The target is the TrpR-like protein YerC/YecD from Bacillota: MKKELHHSGSEAFYETVLKLKDADECRHFFEDICSAHELRTIEQRFQLLYLLTCGNSYSEIEAETGASSATISRASRQLNNSHCGIAGIIARSAK

The starting antibody Fv is: VH: EVQLVESGGGVVQPGGSLRLSCAASGFKFSLYEMSWIRQAPGKGLEWVSGILVFSGKTYYRDSVKGRFTISRDNSRKTLYLQMNSLRAEDTAVYYCARRFQPIGGEPGKDYWGQGTTVTVSS VL: DIVMTQTPLSLPVTPGEPASISCRSNQDLVESDGNTYLEWYLQKPGQSPRLLIYKLSNRASGVPDRFSGSGAGTDFTLRISRVEAEDVGVYYCMQRFQVKLTFGQGTKVDIK

In silico complex, binder last:
């Protein structure tokens, strides 16, 4: 059916994330559960999607993030997928 | 509402220094690329410097590289331009500008301050 | 560096008539995503500049539809289909293909 992306076990994780109170608590939470490398990777993926949503050129995005153009192109395709809601979240957050 | 207010302009001798400030309000300052753009009297627009959002990397037009330093303080919502070794050709109105974003702030709009005047004369 | 060259530098106009401004770059501004990173700005007398067109042909918020941008490769055009008195000022093209931004020299549009 429509249980395509998340297992039932992952719901507890997202419910816990929704209880984070502020940016400091959020940062410590992810620092506790991620390696430094994993966290940098997640942050880079966010930065790519943010900058693509803002209309930055690939040259600007490479300068910002250090990502290759192939990596940026993959993120652009992800941004266009029906399940990616991050453009709306970014628009709300940039206000 | 979005506001950018430049300050710190003035008259200075060649070789002198000035520090420009741009006080920002009405938007999430830390989420925007910021730039300094100048306009000499009777002349066109000239990009001077920019500072990126996440990396904080700074970029300069060649004629000011090594003399000018752009910086930002996200907690104070303020952009700075430290200008050293000033020359007569640096005489201009200096604008602070927020990067255009098609989907952020007011959709499809850029914002500029009113400018601050720098005059370099002996 | 990317050099932007505008022609003409001065453009006297008659209200109600069309006007065109050309801009040429010394290199291609098309990115691998298919977008062209060329912008147009207007500075009206006594005012700060404002964006008119981004990514070649998209109008910024509040820009009337008499303004349109077009071009390919290294040659770009801003067109005003019917000039109005409020359109006087200096028009600039600018490339946002690189982090080092560069403007054209400006085209002063004035009533004859």
């Amino acid at each position: 059916m429509k249980k395509e992306l998340h297992h039932s076990g992952s719901e507890a994780f997202y419910e816990t994330v929704l209880k984070l109170k502020d940016a400091d608590e959020c940062r410590h939470f992810f620092e506790d559960i991620c390696s430094a490398h994993e966290l940098r990777t997640i942050e880079q993926r966010f930065q790519l999607l943010y900058l693509l949503t803002c209309g930055n050129s690939y040259s600007e995005i490479e300068a910002e993030t250090g990502a290759s153009s192939a990596t940026i192109s993959r993120a652009s395709r992800q941004l266009n997928n029906s399940h990616c809601g991050i453009a709306g979240i970014i628009a709300r957050s940039a206000k | 509402e979005v506001q950018l207010v430049e300050s710190g302009g003035g008259v200075v001798q060649p070789g002198g220094s000035l520090r420009l400030s741009c006080a920002a309000s009405g938007f999430k300052f830390s989420l925007y690329e910021m730039s300094w753009i100048r306009q000499a009297p009777g002349k066109g627009l000239e990009w001077v410097s920019g500072i990126l959002v996440f990396s904080g990397k700074t970029y300069y037009r060649d004629s000011v590289k090594g003399r000018f330093t752009i910086s930002r303080d996200n907690s104070r919502k303020t952009l700075y331009l430290q200008m050293n070794s000033l020359r007569a050709e640096d005489t201009a109105v200096y604008y602070c500008a927020r990067r255009f974003q098609p989907i952020g702030g007011e959709p499809g709009k850029d914002y500029w301050g009113q400018g601050t005047t720098v005059t370099v004369s002996s | 560096d990317i050099v932007m060259t505008q022609t003409p530098l001065s453009l006297p106009v008659t209200p109600g008539e069309p006007a065109s401004i050309s801009c040429r770059s010394n290199q291609d501004l098309v990115e691998s995503d298919g977008n062209t990173y060329l912008e147009w700005y207007l500075q009206k007398p006594g005012q700060s500049p404002r964006l008119l067109i981004y990514k070649l042909s998209n109008r910024a918020s509040g820009v009337p539809d008499r303004f349109s941008g077009s071009g390919a490769g290294t040659d770009f055009t801003l067109r005003i289909s019917r000039v109005e008195a409020e359109d006087v000022g200096v028009y600039y093209c600018m490339q946002r293909f690189q982090v080092k931004l560069t403007f054209g020299q400006g085209t002063k549009v004035d009533i004859k």

The site centers on target residues Phe46 to Glu64, two helical stretches joined by the Gly55–Ser57 loop, and includes the target's C-terminal end, Ile90 to Lys95. Numbering is sequential along each chain; antibody residues carry VH or VL, and unprefixed residues belong to the target. All structures and outcomes here are computed predictions, untested at the bench. Each mutant is built on the baseline, the best design so far.

We begin with VH F54S, in CDR-H2. The phenylalanine lies against Phe46, Gln47, Tyr50, Leu51 and Glu64, and its backbone hydrogen-bonds to Glu64. Computed binding goes down sharply. No reliable binding mode emerges, probably because serine cannot cover this largely hydrophobic patch.

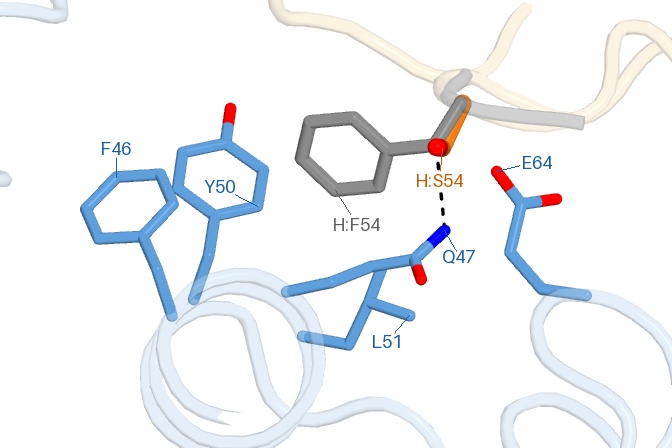
VH F54S beside Phe46, Tyr50 and Leu51, with the old side chain gray, the new one orange and target residues blue. Throughout, dashed lines are the polar contacts of just the one model drawn; the description keeps to bonds found in a majority of the models.

VH F54N puts an amide in place of the same ring. The calculation strongly disfavors it. The complex is again poorly defined, suggesting that a somewhat larger polar group is no substitute for aromatic packing.

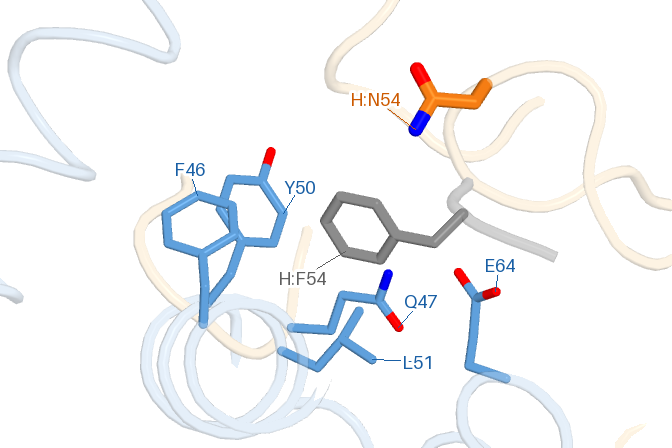
VH F54N, overlaid on the baseline pose, near Phe46, Tyr50 and Leu51.

VL S32V alters a CDR-L1 serine that only grazes Tyr58. Computed binding is essentially unchanged, and the baseline stays. Valine does rest against Tyr58, but VH Arg99 loses contact with Asn56, which may offset the gain.

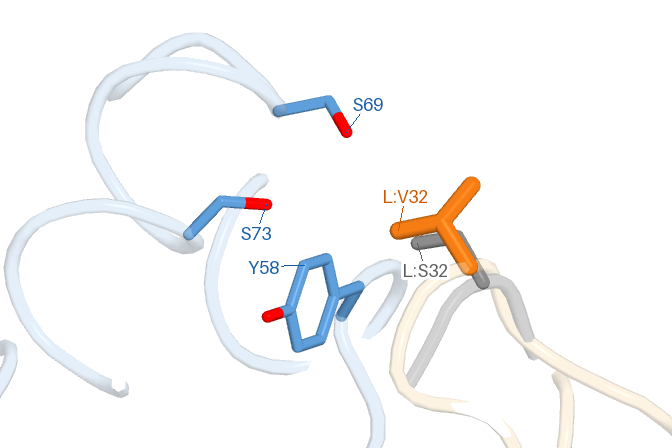
VL S32V with Tyr58, Ser69 and Ser73.

VH L52A, V53A and S55I come together around Glu64. The leucine touches Ala63 and Glu64, while the valine's backbone and the serine's backbone and hydroxyl hydrogen-bond to Glu64. The modelled interaction gets much weaker, and the pose is uncertain. Lost packing and a lost hydroxyl are both plausible causes.

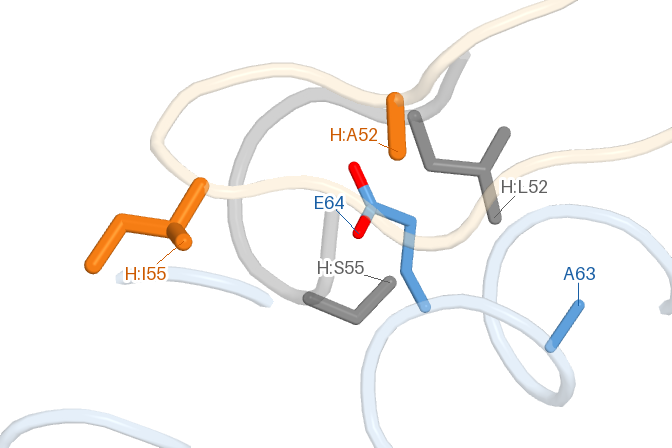
VH L52A and S55I, overlaid on the baseline pose, beside Ala63 and Glu64.

The next mutant combines VH L52I and S55L, both at Glu64 contacts, with VL R96K, whose arginine lies against Glu60. It is predicted to be very harmful. The Fv finds no dependable placement; leucine cannot replace the serine's side-chain hydrogen bond, though the conservative substitutions may contribute too.

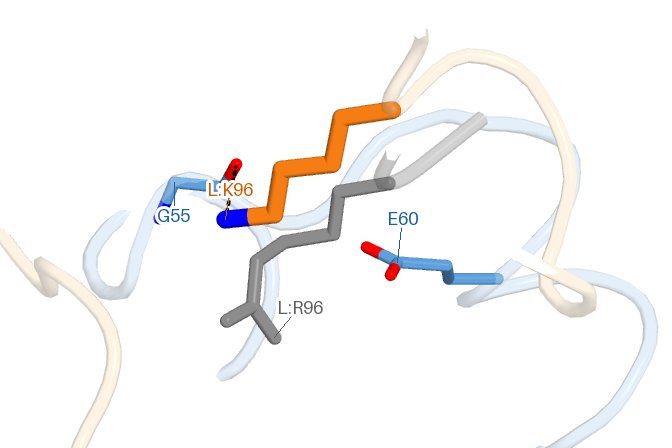
VL R96K near Gly55 and Glu60.

VH V53P replaces the valine whose backbone bonds to Glu64. Computed binding goes down. The new contacts cannot be trusted, but proline lacks an amide hydrogen and restricts the backbone, so it may disturb that bond.

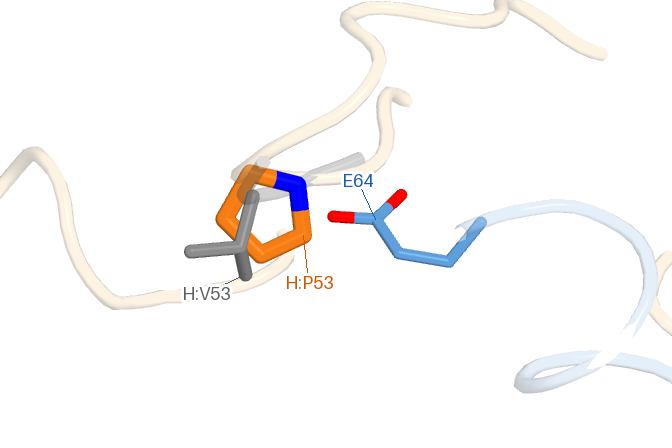
VH V53P beside Glu64.

VH S55H, VH G105A and VL R96Y change the serine bonded to Glu64, a glycine without lasting target contact, and the arginine against Glu60. The set is heavily disfavored by the calculation, leaving no settled pose. Rings may fit poorly beside these glutamates, although no single cause is isolated.

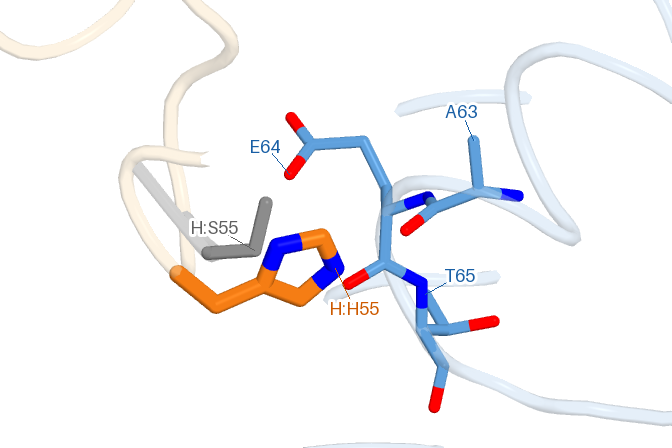
VH S55H, overlaid on the baseline pose, with Ala63, Glu64 and Thr65.

VH F54R, S55H and G104N replace the ring on the hydrophobic patch, the serine at Glu64 and another glycine with no regular partner. Computed binding falls steeply. The docking is unreliable, and since polar replacements of VH Phe54 do that alone, arginine there could be explanation enough.

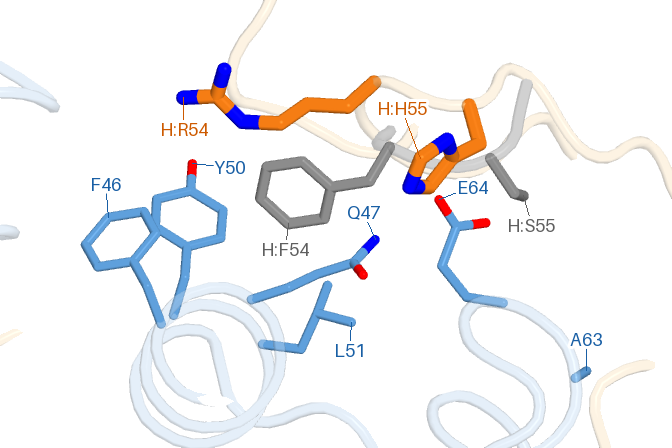
VH F54R and S55H near Phe46, Tyr50, Leu51 and Glu64.

In VH L31D, VH Q101E and VL Y37D, the old leucine backbone and glutamine both hydrogen-bond to Tyr50, the glutamine also touches Cys54, and the tyrosine meets Asn56 and Ser57. The modelled interaction weakens greatly, with no clear arrangement of the partners. Added carboxylates probably suit a site containing Glu60 and Glu64 badly, and they are costly to bury.

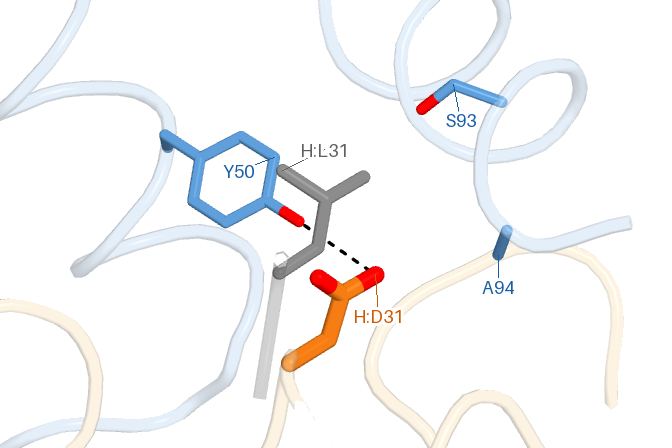
VH L31D with Tyr50, Ser93 and Ala94.

VH G105L, VL E31L and VL Y37I put aliphatic groups at a free glycine, the glutamate against Tyr58 and the tyrosine over Asn56 and Ser57. The combination is predicted to be harmful. The geometry is too uncertain to say why, though this edge of the site may prefer polar partners.

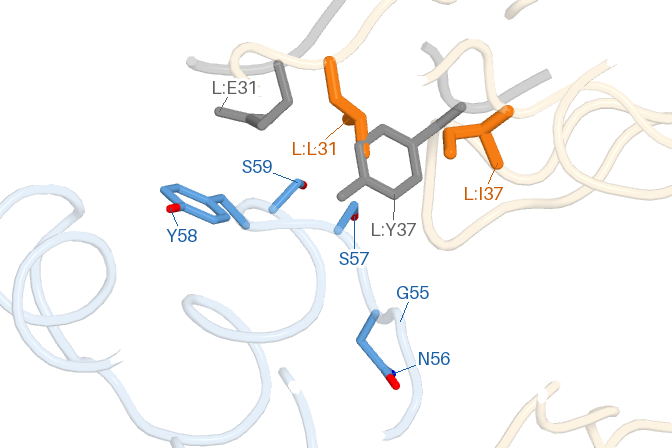
VL E31L and Y37I along Asn56, Ser57 and Tyr58.

VH V53E revisits the valine whose main chain holds Glu64. Computed binding drops a long way. No trustworthy pose remains, and repulsion between the new carboxylate and Glu64 is a likely reason.

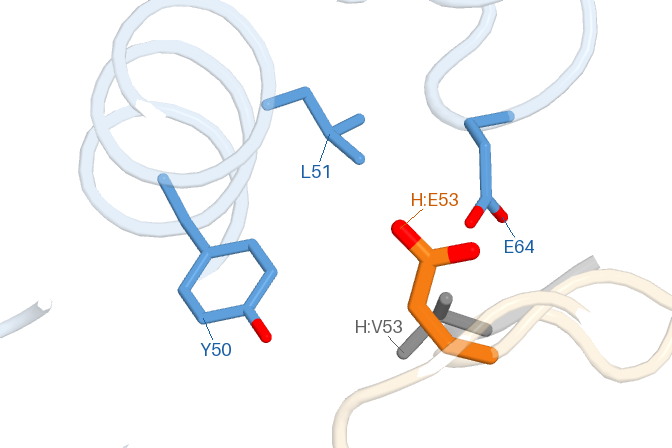
VH V53E, overlaid on the baseline pose, near Tyr50, Leu51 and Glu64.

Next come VH K28T, VL S32P and VL Y37H. The lysine only brushes Ser93, Ala94 and Lys95, the serine grazes Tyr58, and the tyrosine contacts Asn56 and Ser57. Computed binding goes up, and this becomes the baseline. VH Thr28 hydrogen-bonds to the Lys95 backbone, VL Pro32 sits against Tyr58, and VL His37 keeps the Ser57 contact. Elsewhere, VH Ile103 reaches Ile90 and VL Glu31 bonds to the Tyr58 backbone. A short, neutral threonine may approach Lys95 more easily, and proline offers Tyr58 a nonpolar face, but the credit cannot be divided.

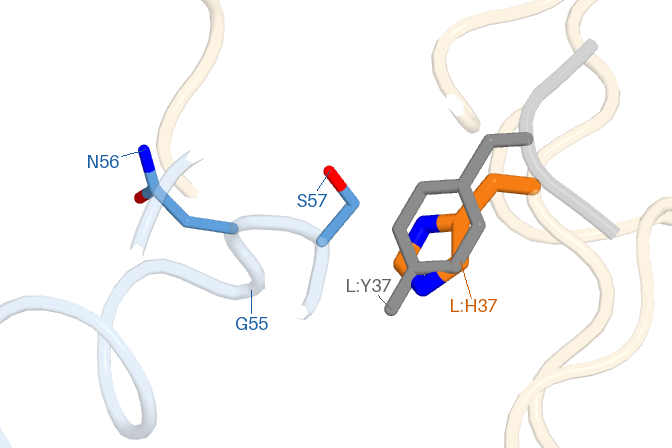
VL Y37H beside Gly55, Asn56 and Ser57.

VH P102W replaces a CDR-H3 proline resting on Cys54. It is predicted to be harmless but no improvement, and is not kept. The tryptophan makes a main-chain hydrogen bond with the Cys54 backbone, VH Glu33 bonds to Asn56, and VL Arg96 forms a salt bridge with Glu60. These added contacts do not explain the flat result.

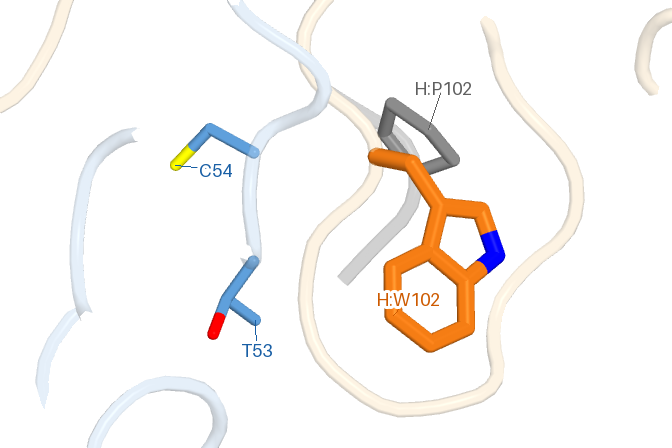
VH P102W with Thr53 and Cys54.

VH Y59V, VH I103L and VL V99A alter a tyrosine on Ala63, an isoleucine among Cys54, Ile90 and Ala91, and a valine on Glu60. The modelled interaction gets weaker. VH Val59 falls short of the target, VH Leu103 touches Thr53 and Ala91, and VL Ala99 still meets Glu60. The VH Ser55 side-chain bond to Glu64 and the VH Arg99 salt bridge to Glu60 both disappear, and new hydrogen bonds along Cys54–Asn56 apparently fail to compensate.

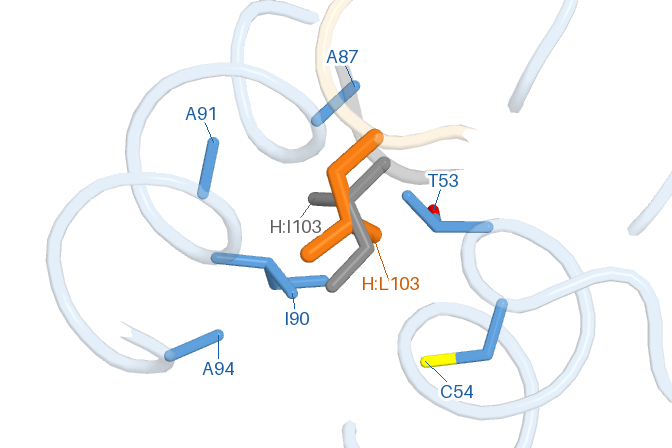
VH I103L among Thr53, Cys54, Ile90 and Ala91.

VH L52S, VH R99L and VL H37Y change the leucine on Ala63 and Glu64, the arginine that touches Asn56 and pairs with Glu60, and the histidine on Ser57. The calculation disfavors this by a wide margin and gives no convincing pose. The starting design accommodates that tyrosine, so suspicion falls on the lost VH packing and charge pair.

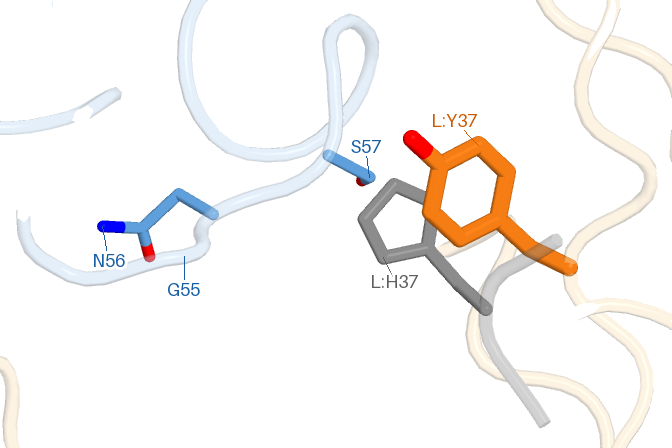
VL H37Y beside Gly55, Asn56 and Ser57.

VL E31S shortens the glutamate that touches Ser57 and Tyr58 and bonds to the Tyr58 backbone. The modelled interaction gets stronger, and the substitution joins the baseline. Serine keeps both the bond and the packing with Tyr58, while the Ser57 contact goes and VH Leu52 leaves Ala63. The contacts alone do not explain the gain; perhaps the same bond comes more cheaply without a flexible, charged side chain to desolvate.

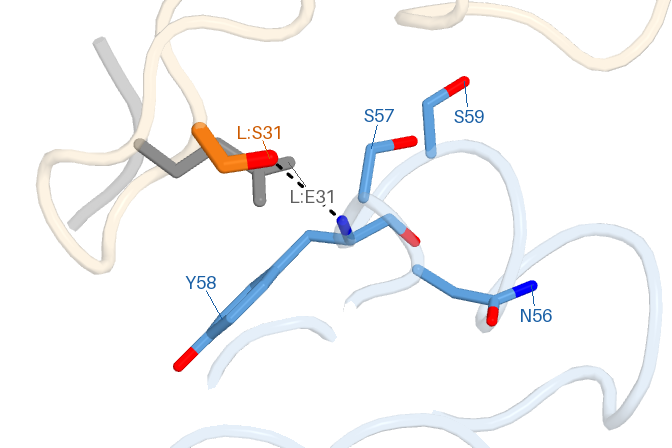
VL E31S near Ser57, Tyr58 and Ser59.

VH L31Y, F54L and R99S replace the leucine against Tyr50 and Ser93, the ring on the hydrophobic patch and the arginine paired with Glu60. Computed binding goes down markedly. VH Tyr31 adds contact with Ala94, but VH Leu54 no longer reaches Phe46 and VH Ser99 has no stable partner. The hydrogen bonds from VH Val53 to Glu64 and VH Gln101 to Tyr50 also go. Losses at the center probably outweigh gains at the rim.

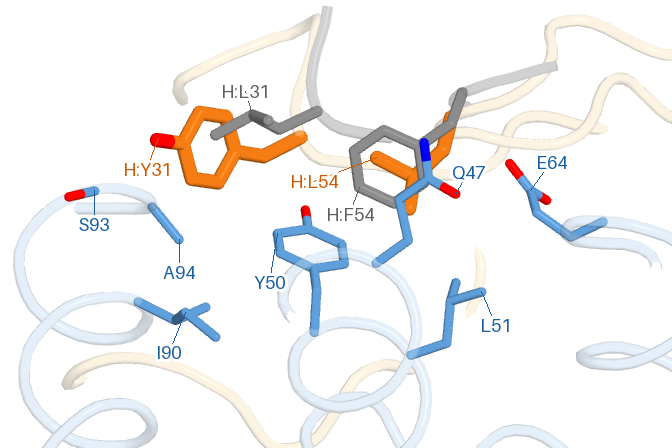
VH F54L and L31Y with Tyr50, Leu51, Glu64, Ser93 and Ala94.

The best design overall carries VH K28T with VL E31S, S32P and Y37H. Its computed binding is far better than at the start, although the modelled interface is only moderately certain.

Its sequence is: VH: EVQLVESGGGVVQPGGSLRLSCAASGFTFSLYEMSWIRQAPGKGLEWVSGILVFSGKTYYRDSVKGRFTISRDNSRKTLYLQMNSLRAEDTAVYYCARRFQPIGGEPGKDYWGQGTTVTVSS VL: DIVMTQTPLSLPVTPGEPASISCRSNQDLVSPDGNTHLEWYLQKPGQSPRLLIYKLSNRASGVPDRFSGSGAGTDFTLRISRVEAEDVGVYYCMQRFQVKLTFGQGTKVDIK

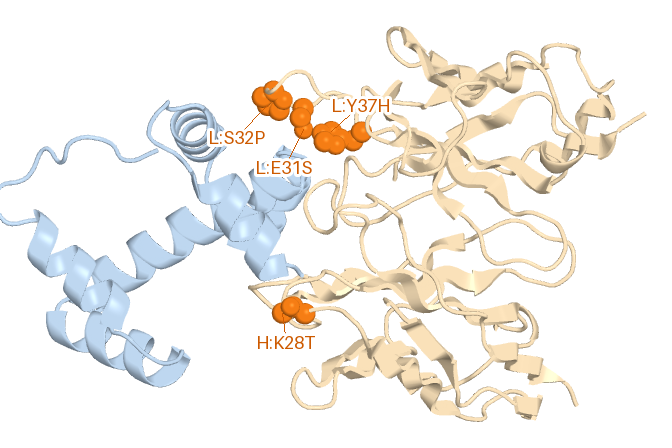
The final complex, with the target pale blue, the Fv pale orange and side chains that differ from the start as orange spheres.

For this target, the predictions favor phenylalanine at VH 54, covering Phe46, Tyr50 and Leu51, within a CDR-H2 loop where VH Leu52, Val53 and Ser55 hold Glu64. They also favor keeping VH Arg99 opposite Glu60, VH Gln101 bonded to Tyr50 and VH Ile103 against Ile90 and Ala91, although among all these positions only VH 53 and 54 are changed alone. At the edges they prefer compact, uncharged side chains: serine at VL 31 for the Tyr58 backbone and, as a group, threonine at VH 28, proline at VL 32 and histidine at VL 37. They argue against polar replacements for VH Phe54, proline or glutamate at VH 53 and, less directly, bulk at VH 55 or extra negative charge across the interface.